# Mutations in a helical minibinder against a PadR family regulator

A tyrosine on one of the target's helices stood at the centre of the binding site, offering both an aromatic face for packing and a hydroxyl for hydrogen bonding. The target was a PadR family transcriptional regulator from Oscillospiraceae, and the starting design was an 87-residue minibinder.

Target sequence: MSIKGSFKKGSLDMLVLALLTSGDKYGYEISQAIGERGSSVLRLPEGSLYPTLYRLEKDGHISSYRKQVGERRMRIYYHLEATGAEKLTELIEEYNAVNEAIQKILSGLGE

Starting binder sequence: QNYEELYDRFAELFLKEMGEEELKKMSQDELEWMVERLFFDIVEMLEDSGDEDEEFIEEAEEVQEDEEKLEEVIEKMAEMVRRLLNQ

Folding the sequences together gives this model.
């Protein structure tokens, strides 16, 4: 597993929850948003999103609901729950702490 | 009912694309959850690609026994399943 692959796998919960802070989204919309906002570096492993959504919903961090769109189509939207917002805060704190620790080690290599 | 035949064919496709080893790792609840979510998102992907994809889905909904048109939609969905599942 590459370093980029490892970061993407560990970060996906955080990214999904973060995207839902701006409002409910359906799965394709979430996939597009991560691809567009993450640039080419953070593109999802395409097989990761749906297992992540399943786990976040099972754990109560998000919920989902069907919504009819026009006359013929259904979408399934995801909603950030209060525990999901709390989890997001924890994940951001953990990410920043790990990143800071890594940067301290890497900056010490020149000494 | 509009998507019933297409949905059933999609469920068969999903099982084929996942393969036996990955299916053994999934509970029945997770499998049903995945099939539904992927189905509706793939429909949105096909609609968003813009031109004739919307017509395919509408035609499949309206012509349950037109096997040739249904197979064309299923082949497009297979391509999308492989994209979304990293196949």
């Amino acid at each position: 597993m590459s370093i980029k692959g490892s970061f993407k796998k560990g970060s996906l919960d955080m990214l999904v929850l973060a995207l839902l802070t701006s409002g409910d989204k359906y799965g394709y919309e979430i996939s597009q948003a991560i691809g567009e906002r993450g640039s080419s570096v953070l593109r999802l492993p395409e097989g990761s999103l749906y297992p992540t959504l399943y786990r976040l919903e099972k754990d109560g961090h998000i919920s989902s609901y069907r919504k009819q769109v026009g006359e013929r189509r259904m979408r399934i939207y995801y909603h950030l729950e209060a525990t999901g917002a709390e989890k997001l805060t924890e994940l951001i704190e953990e990410y920043n702490a790990v990143n800071e620790a890594i940067q301290k080690i890497l900056s010490g290599l020149g000494e | 009912q509009n998507y019933e035949e297409l949905y059933d064919r999609f469920a068969e496709l999903f099982l084929k694309e996942m393969g036996e080893e990955e299916l053994k790792k999934m509970s029945q609840d997770e499998l049903e959850w995945m099939v539904e979510r992927l189905f509706f998102d793939i429909v949105e992907m096909l609609e968003d690609s813009g031109d004739e994809d919307e017509e395919f889905i509408e035609e499949a909904e309206e012509v349950q026994e037109d096997e040739e048109k249904l197979e064309e939609v299923i082949e497009k969905m297979a391509e999308m399943v492989r994209r979304l599942l990293n196949q």

That tyrosine, Tyr50, was flanked on the target by Pro51, Tyr54 and Tyr28, while a nearby pair of strands presented Ile76, Tyr78 and several arginines. The binder lay across this surface mainly through its third helix. All structures and outcomes here were computed from models of the interface, and none was measured. Each round mutated the best design so far, called the template, and was compared with it.

## Round 1: M45I

With M45I, the binder was predicted to hold the target just as firmly. Met45, on the binder's third helix, had rested against the target's Tyr28, and isoleucine did likewise, although binder Asp41 stopped packing on that ring. Either hydrophobic side chain apparently sufficed, and the template was unchanged.

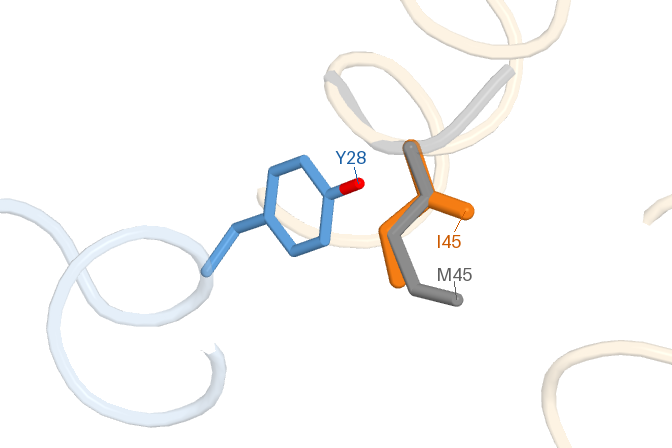
M45I beside target Tyr28, with the old side chain in gray, the new one in orange and target residues in blue. Here and below, any dashes link polar atoms that lie close in one sampled model; only those that persist from model to model count as bonds in the text.

## Round 2: E30Q/R37H/E44D

The E30Q/R37H/E44D variant was computed to be as good a binder as the template. Gln30 kept the contact with the target's Tyr54. His37 gave up arginine's links to target Tyr50, Glu57 and Ser64, but stayed on Ile76 and hydrogen-bonded to Tyr78. The shorter Asp44 retained salt bridges to target Arg73 and Arg75 while losing Tyr28. Gains and losses may have cancelled, and none of the three was kept.

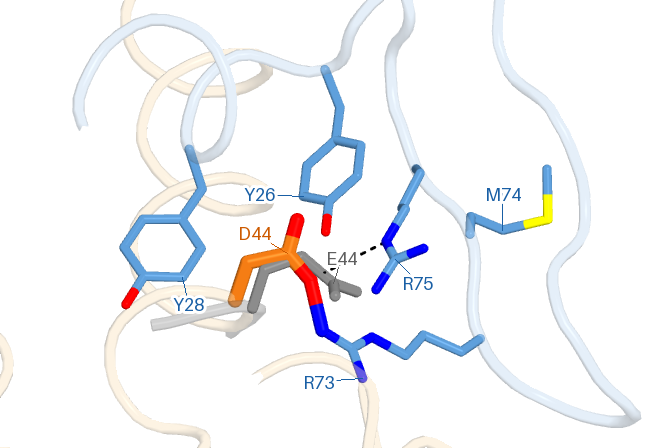
E44D with target Tyr26, Tyr28, Arg73 and Arg75.

## Round 3: D29E/M34Y/M45I

For D29E/M34Y/M45I, the prediction was that binding improved. Binder Met34 had packed against the target's Tyr50 and Pro51, and tyrosine extended that contact to Tyr54. Asp29 had only grazed target Tyr54, and Glu29 made no lasting contact. Ile45 again lay on target Tyr28. Since M45I alone had been neutral, the change at position 34 was a plausible contributor, though it was not isolated. This variant became the template.

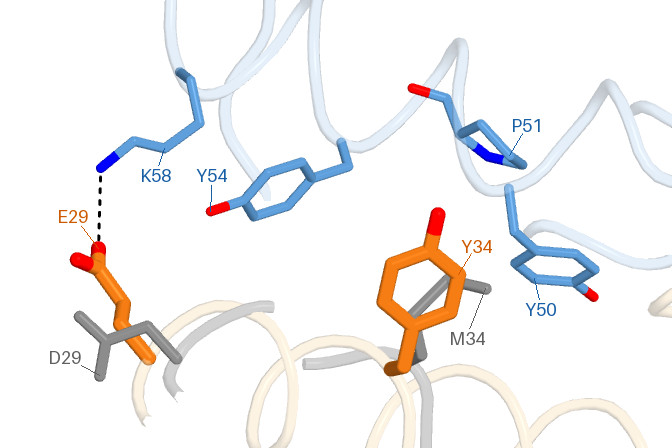
M34Y and D29E near target Tyr50, Pro51 and Tyr54.

## Round 4: E30N/E44Q

With E30N/E44Q installed, the design was predicted to be a far inferior binder. Asn30 still touched the target's Tyr54, but neutral Gln44 exchanged glutamate's salt bridges to target Arg73 and Arg75 for a hydrogen bond to Arg75. Both Gln44 and binder Asp48 lost target Tyr28, and binder Tyr34 left Tyr54. Because aspartate had been tolerated at position 44, the missing negative charge was the likeliest cause. The template was retained.

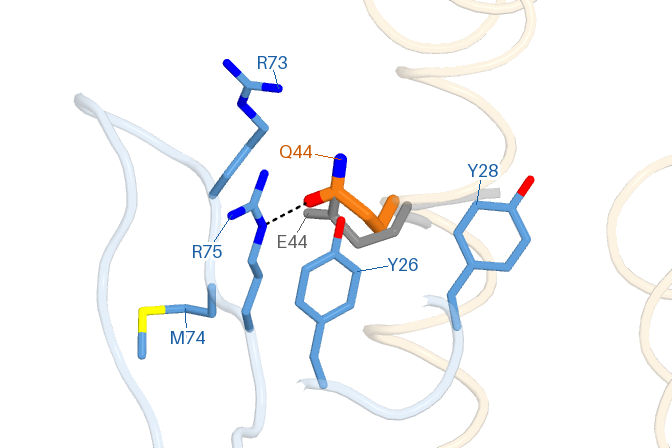
E44Q with target Tyr26, Tyr28, Arg73 and Arg75.

## Round 5: E29R/E44S/L85I

With E29R/E44S/L85I, the modelled binder held the target much less firmly. Ser44, short and uncharged, lost both target arginines and kept only Tyr26, while binder Asp41 and Asp48 lost their hydrogen bonds to target Tyr28. Arg29 merely brushed the target's Tyr54, and Ile85 was as marginal to target Gly47 as leucine had been. Suspicion again fell on position 44, and the variant was discarded.

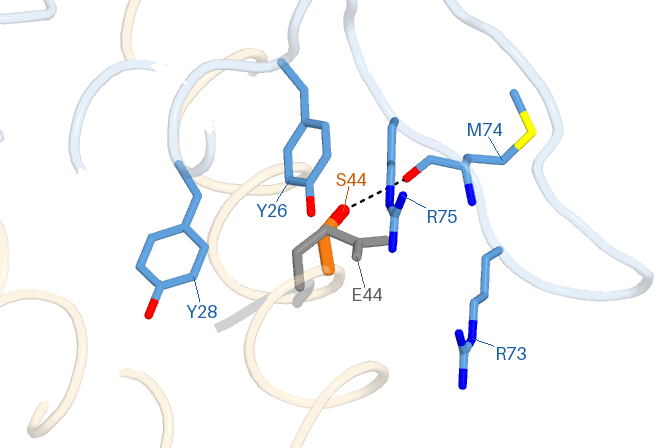
E44S with target Tyr26, Tyr28, Arg73 and Arg75.

## Round 6: E47I

The E47I variant was expected to bind about as well as the template. Binder Glu47, late in the third helix, had scarcely reached the target's Arg73, whereas isoleucine packed against it. Binder Gln64 and Glu67 also gained contacts with target Met74 and Arg66, respectively. These additions brought no evident benefit, and the template stood.

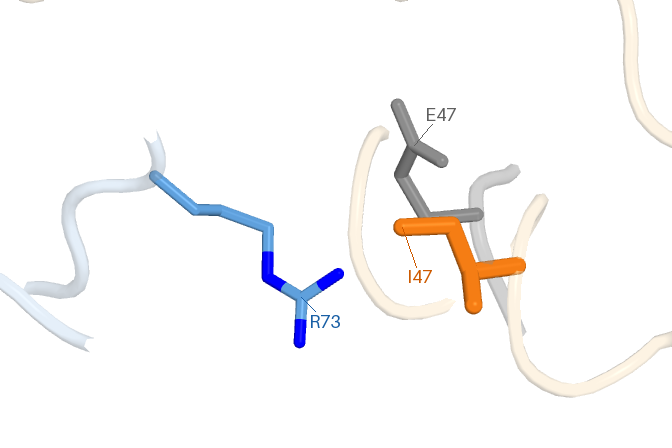
E47I beside target Arg73.

## Round 7: E30V/L38V/D41L

For E30V/L38V/D41L, predicted binding deteriorated sharply. Binder Asp41 had hydrogen-bonded to the target's Tyr50 and to the backbone of Tyr28. Leucine could pack on both residues but could accept neither bond. The smaller Val38 lost leucine's contact with target Tyr50, while Val30 stayed on Tyr54. The pose shifted and, despite some new polar contacts, binder Glu44 lost its salt bridge to target Arg75. The disruption around Tyr50 probably mattered most, and the mutations were dropped.

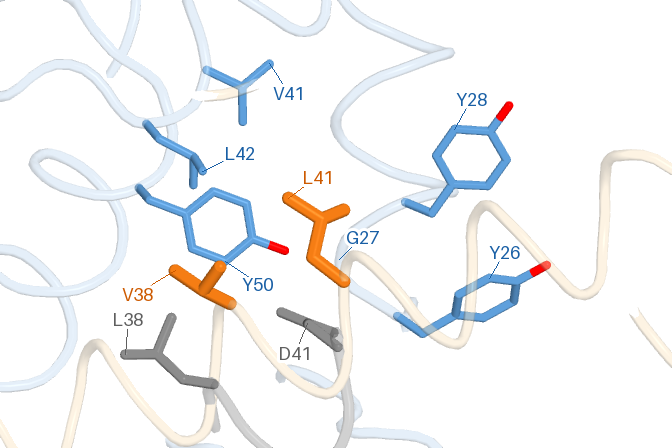
D41L and L38V near target Gly27, Tyr28 and Tyr50.

## Round 8: L84D

With L84D installed, the model indicated a far inferior binder. Leu84, on the binder's fifth helix, had packed against the target's Tyr50. Aspartate made no stable contact, and the pose moved. This single mutation suggested that the position needed a nonpolar side chain, perhaps to support the binder's own helices as well as to meet the target. Leucine was retained.

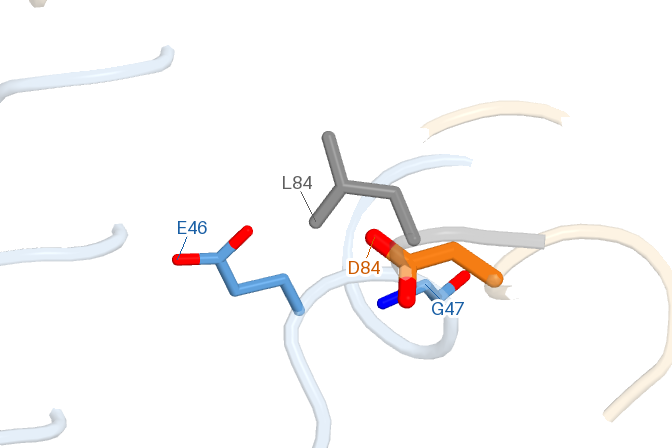
L84D near target Glu46 and Gly47, with the old binder laid onto the new pose.

## Round 9: Y3W/R37W/L84K

With Y3W/R37W/L84K, the binder was predicted to hold the target far less firmly. It could not be placed reliably, so no new contacts could be read. Binder Tyr3 had only skimmed the target's Arg72, but Arg37 had engaged target Tyr50, Glu57, Ser64 and Ile76. Tryptophan may have been too bulky there, and Lys84 again put a charge in place of leucine. The causes could not be separated, and the template was kept.

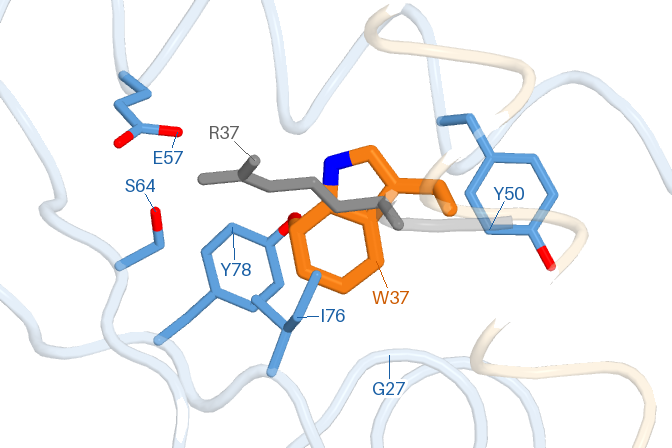
R37W with target Tyr50, Glu57, Ser64, Ile76 and Tyr78.

## Round 10: R37H

The R37H variant was computed to be a better binder than the template. Histidine gave up arginine's salt bridge to the target's Glu57 and its hydrogen bond to Ser64. It kept target Tyr50 and Ile76, however, and added packing and a hydrogen bond with Tyr78. Binder Phe40 also gained target Arg75, while Glu44 left Tyr26. A compact polar ring seemed to suit this aromatic recess. In round 2, the accompanying mutations or the earlier template may have masked that advantage. R37H was carried forward.

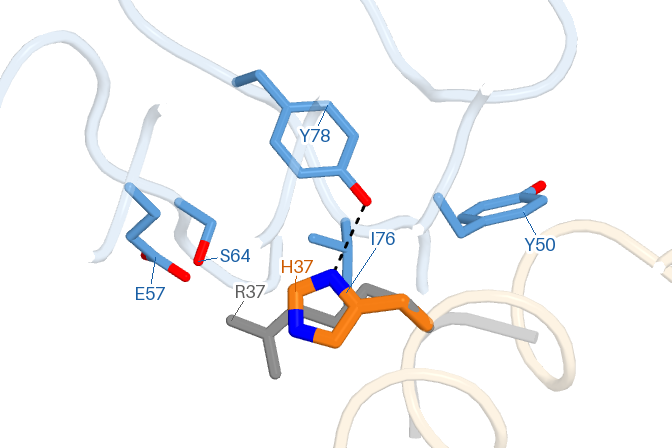
R37H with target Tyr50, Glu57, Ser64, Ile76 and Tyr78.

## Round 11: I45F/E47A

For I45F/E47A, the prediction was that binding deteriorated. Phe45 kept the target's Tyr28 and reached Ser31, whereas Ala47 lost the salt bridge to target Arg73 that glutamate made in this template. The pose shifted, with binder Met18 leaving target Tyr50 and Pro51, and binder Trp33 leaving Tyr78. The larger ring may have displaced the helix, although its effect was not isolated. Neither mutation was kept.

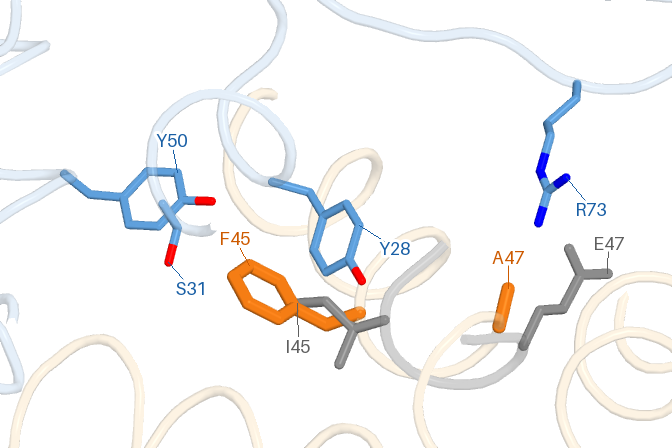
I45F and E47A near target Tyr28, Ser31 and Arg73.

## Round 12: E47M/E65L

With E47M/E65L installed, the design was predicted to be an equivalent binder. Met47 lost the salt bridge to the target's Arg73. On the binder's fourth helix, Leu65 traded a salt bridge with target Arg72 for broader packing on Gln68, Arg72 and Met74. Binder Glu58 and Glu71 also lost salt bridges. These peripheral charge pairs appeared replaceable, perhaps because exposure to water weakens such interactions. The template did not change.

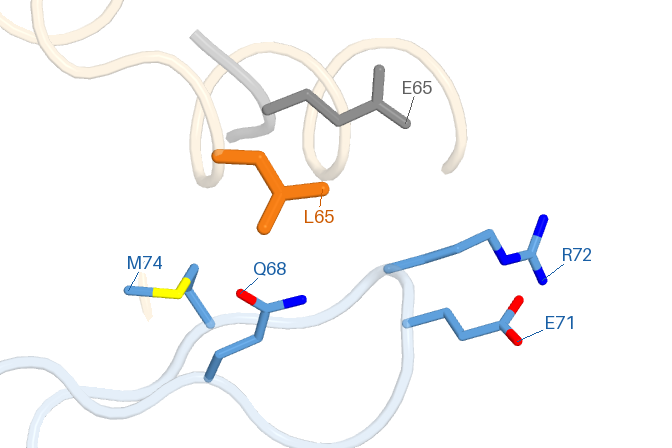
E65L with target Gln68, Arg72 and Met74.

## Round 13: F40W/D41E

With F40W/D41E, the modelled binder held the target much less firmly. Binder Phe40 had spread across the target's Arg66, Met74, Arg75 and Ile76, but tryptophan touched only Met74. Glu41 preserved the hydrogen bond to target Tyr50 yet lost Gly27 and Tyr28, including the backbone bond. Binder Met18 and Trp33 also lost packing. Both substitutions conserved chemistry while adding size, which suggested a close fit at one or both positions. The variant was set aside.

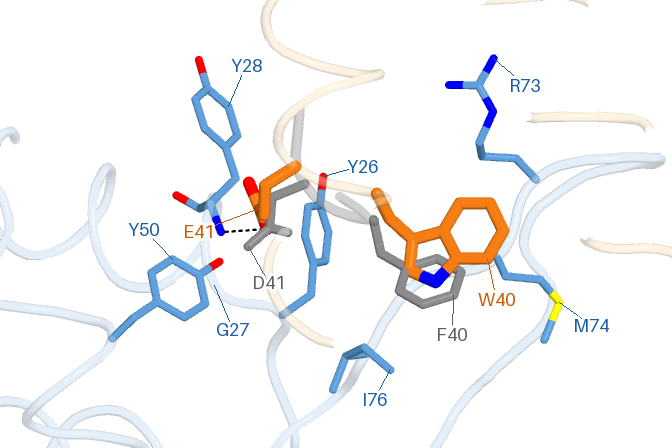
D41E and F40W near target Gly27, Tyr28, Tyr50, Met74 and Ile76.

## Round 14: E22R/L38I

The E22R/L38I variant was expected to be a worse binder than the template. Glu22, on the binder's second helix, had hardly touched the target's Gly47, and arginine found no lasting partner. Ile38 still packed on target Tyr50, but the pose moved, separating binder Met18 from target Tyr50 and Pro51, and binder Trp33 from Tyr78. Branching close to the backbone may have fitted poorly at position 38, though the contacts did not establish this. The template was retained.

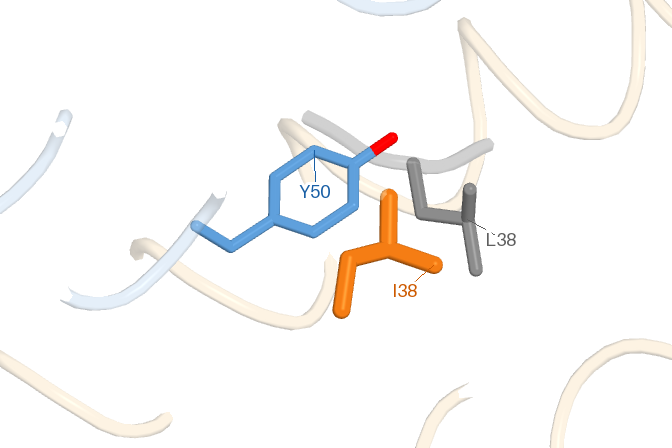
L38I beside target Tyr50.

## Round 15: E22L/E47R

For E22L/E47R, computed binding deteriorated greatly. Leu22 made no stable contact, and Arg47 replaced a salt bridge to the target's Arg73 with a close approach of two positive charges. Binder Met18 and His37 both lost target Tyr50. Since isoleucine and methionine had been tolerated at position 47, repulsion was a more likely cause than the missing salt bridge, although E22L could have contributed. Neither mutation was adopted.

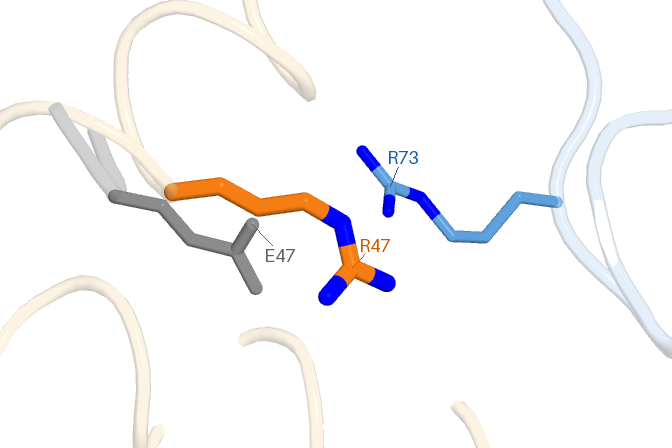
E47R beside target Arg73.

## Round 16: Y34V/E36K

With Y34V/E36K installed, the design was predicted to be a superior binder. Val34 kept the target's Tyr50 but relinquished Pro51 and Tyr54. Lys36 stayed on target Ile76 while losing the salt bridge to Arg66. Elsewhere, binder Met18 moved from target Tyr50 to Gly47, Trp33 exchanged Tyr50 for packing on Glu57, and binder Gln64 reached target Met74. The contacts did not clearly explain the gain, but an aromatic residue at position 34 was evidently not required. This variant became the template.

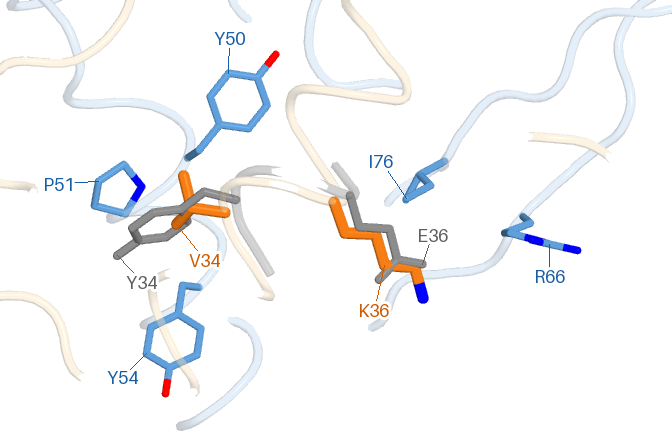
Y34V and E36K near target Tyr50, Pro51, Tyr54, Arg66 and Ile76.

## The final design

The round 16 variant was the best overall, differing from the start by D29E/M34V/E36K/R37H/M45I. Its interface was modelled with confidence, and it was predicted to bind far better than the starting design.

Final binder sequence: QNYEELYDRFAELFLKEMGEEELKKMSQEELEWVVKHLFFDIVEILEDSGDEDEEFIEEAEEVQEDEEKLEEVIEKMAEMVRRLLNQ

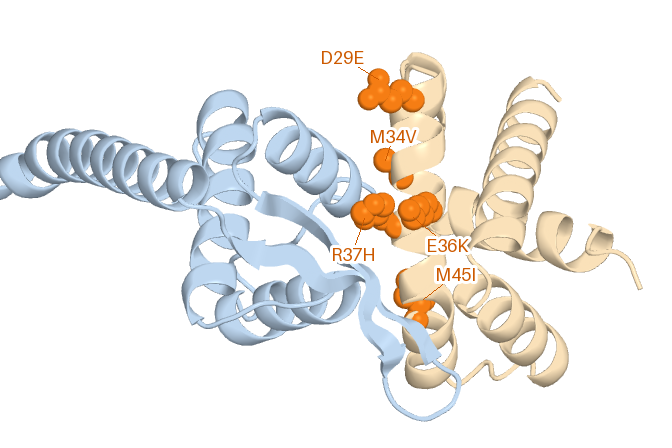
The final complex, with the target in pale blue, the binder in pale orange and side chains that differ from the start as orange spheres.

## What the predictions favored

The predictions favored a helix fitted closely around the target's Tyr50 and Tyr28. On the binder, this meant a short aspartate at 41 to bond with Tyr50 and the Tyr28 backbone, and an acidic residue at 44 facing target Arg73 and Arg75. Histidine at 37, against target Ile76 and Tyr78, was the only isolated mutation to improve predicted binding. Binder Phe40 covered the target's strands, while Trp33 and Asp48, neither of which was varied, engaged the Tyr54 region and Tyr28, respectively.

Moderately sized hydrophobic residues suited the remaining binder positions: leucine at 38, isoleucine or methionine at 45, and valine at 34 when paired with Lys36. Leucine was also favored at 84, although it was not among the final contacts. Peripheral positions 47 and 65 accepted either acidic or nonpolar residues.

The predictions argued against a charge at binder position 84. They also disfavored, on evidence from combined mutations, neutralizing 41 or 44, adding bulk at 40, 41 or 45, and placing a positive charge at 47 beside the target's Arg73.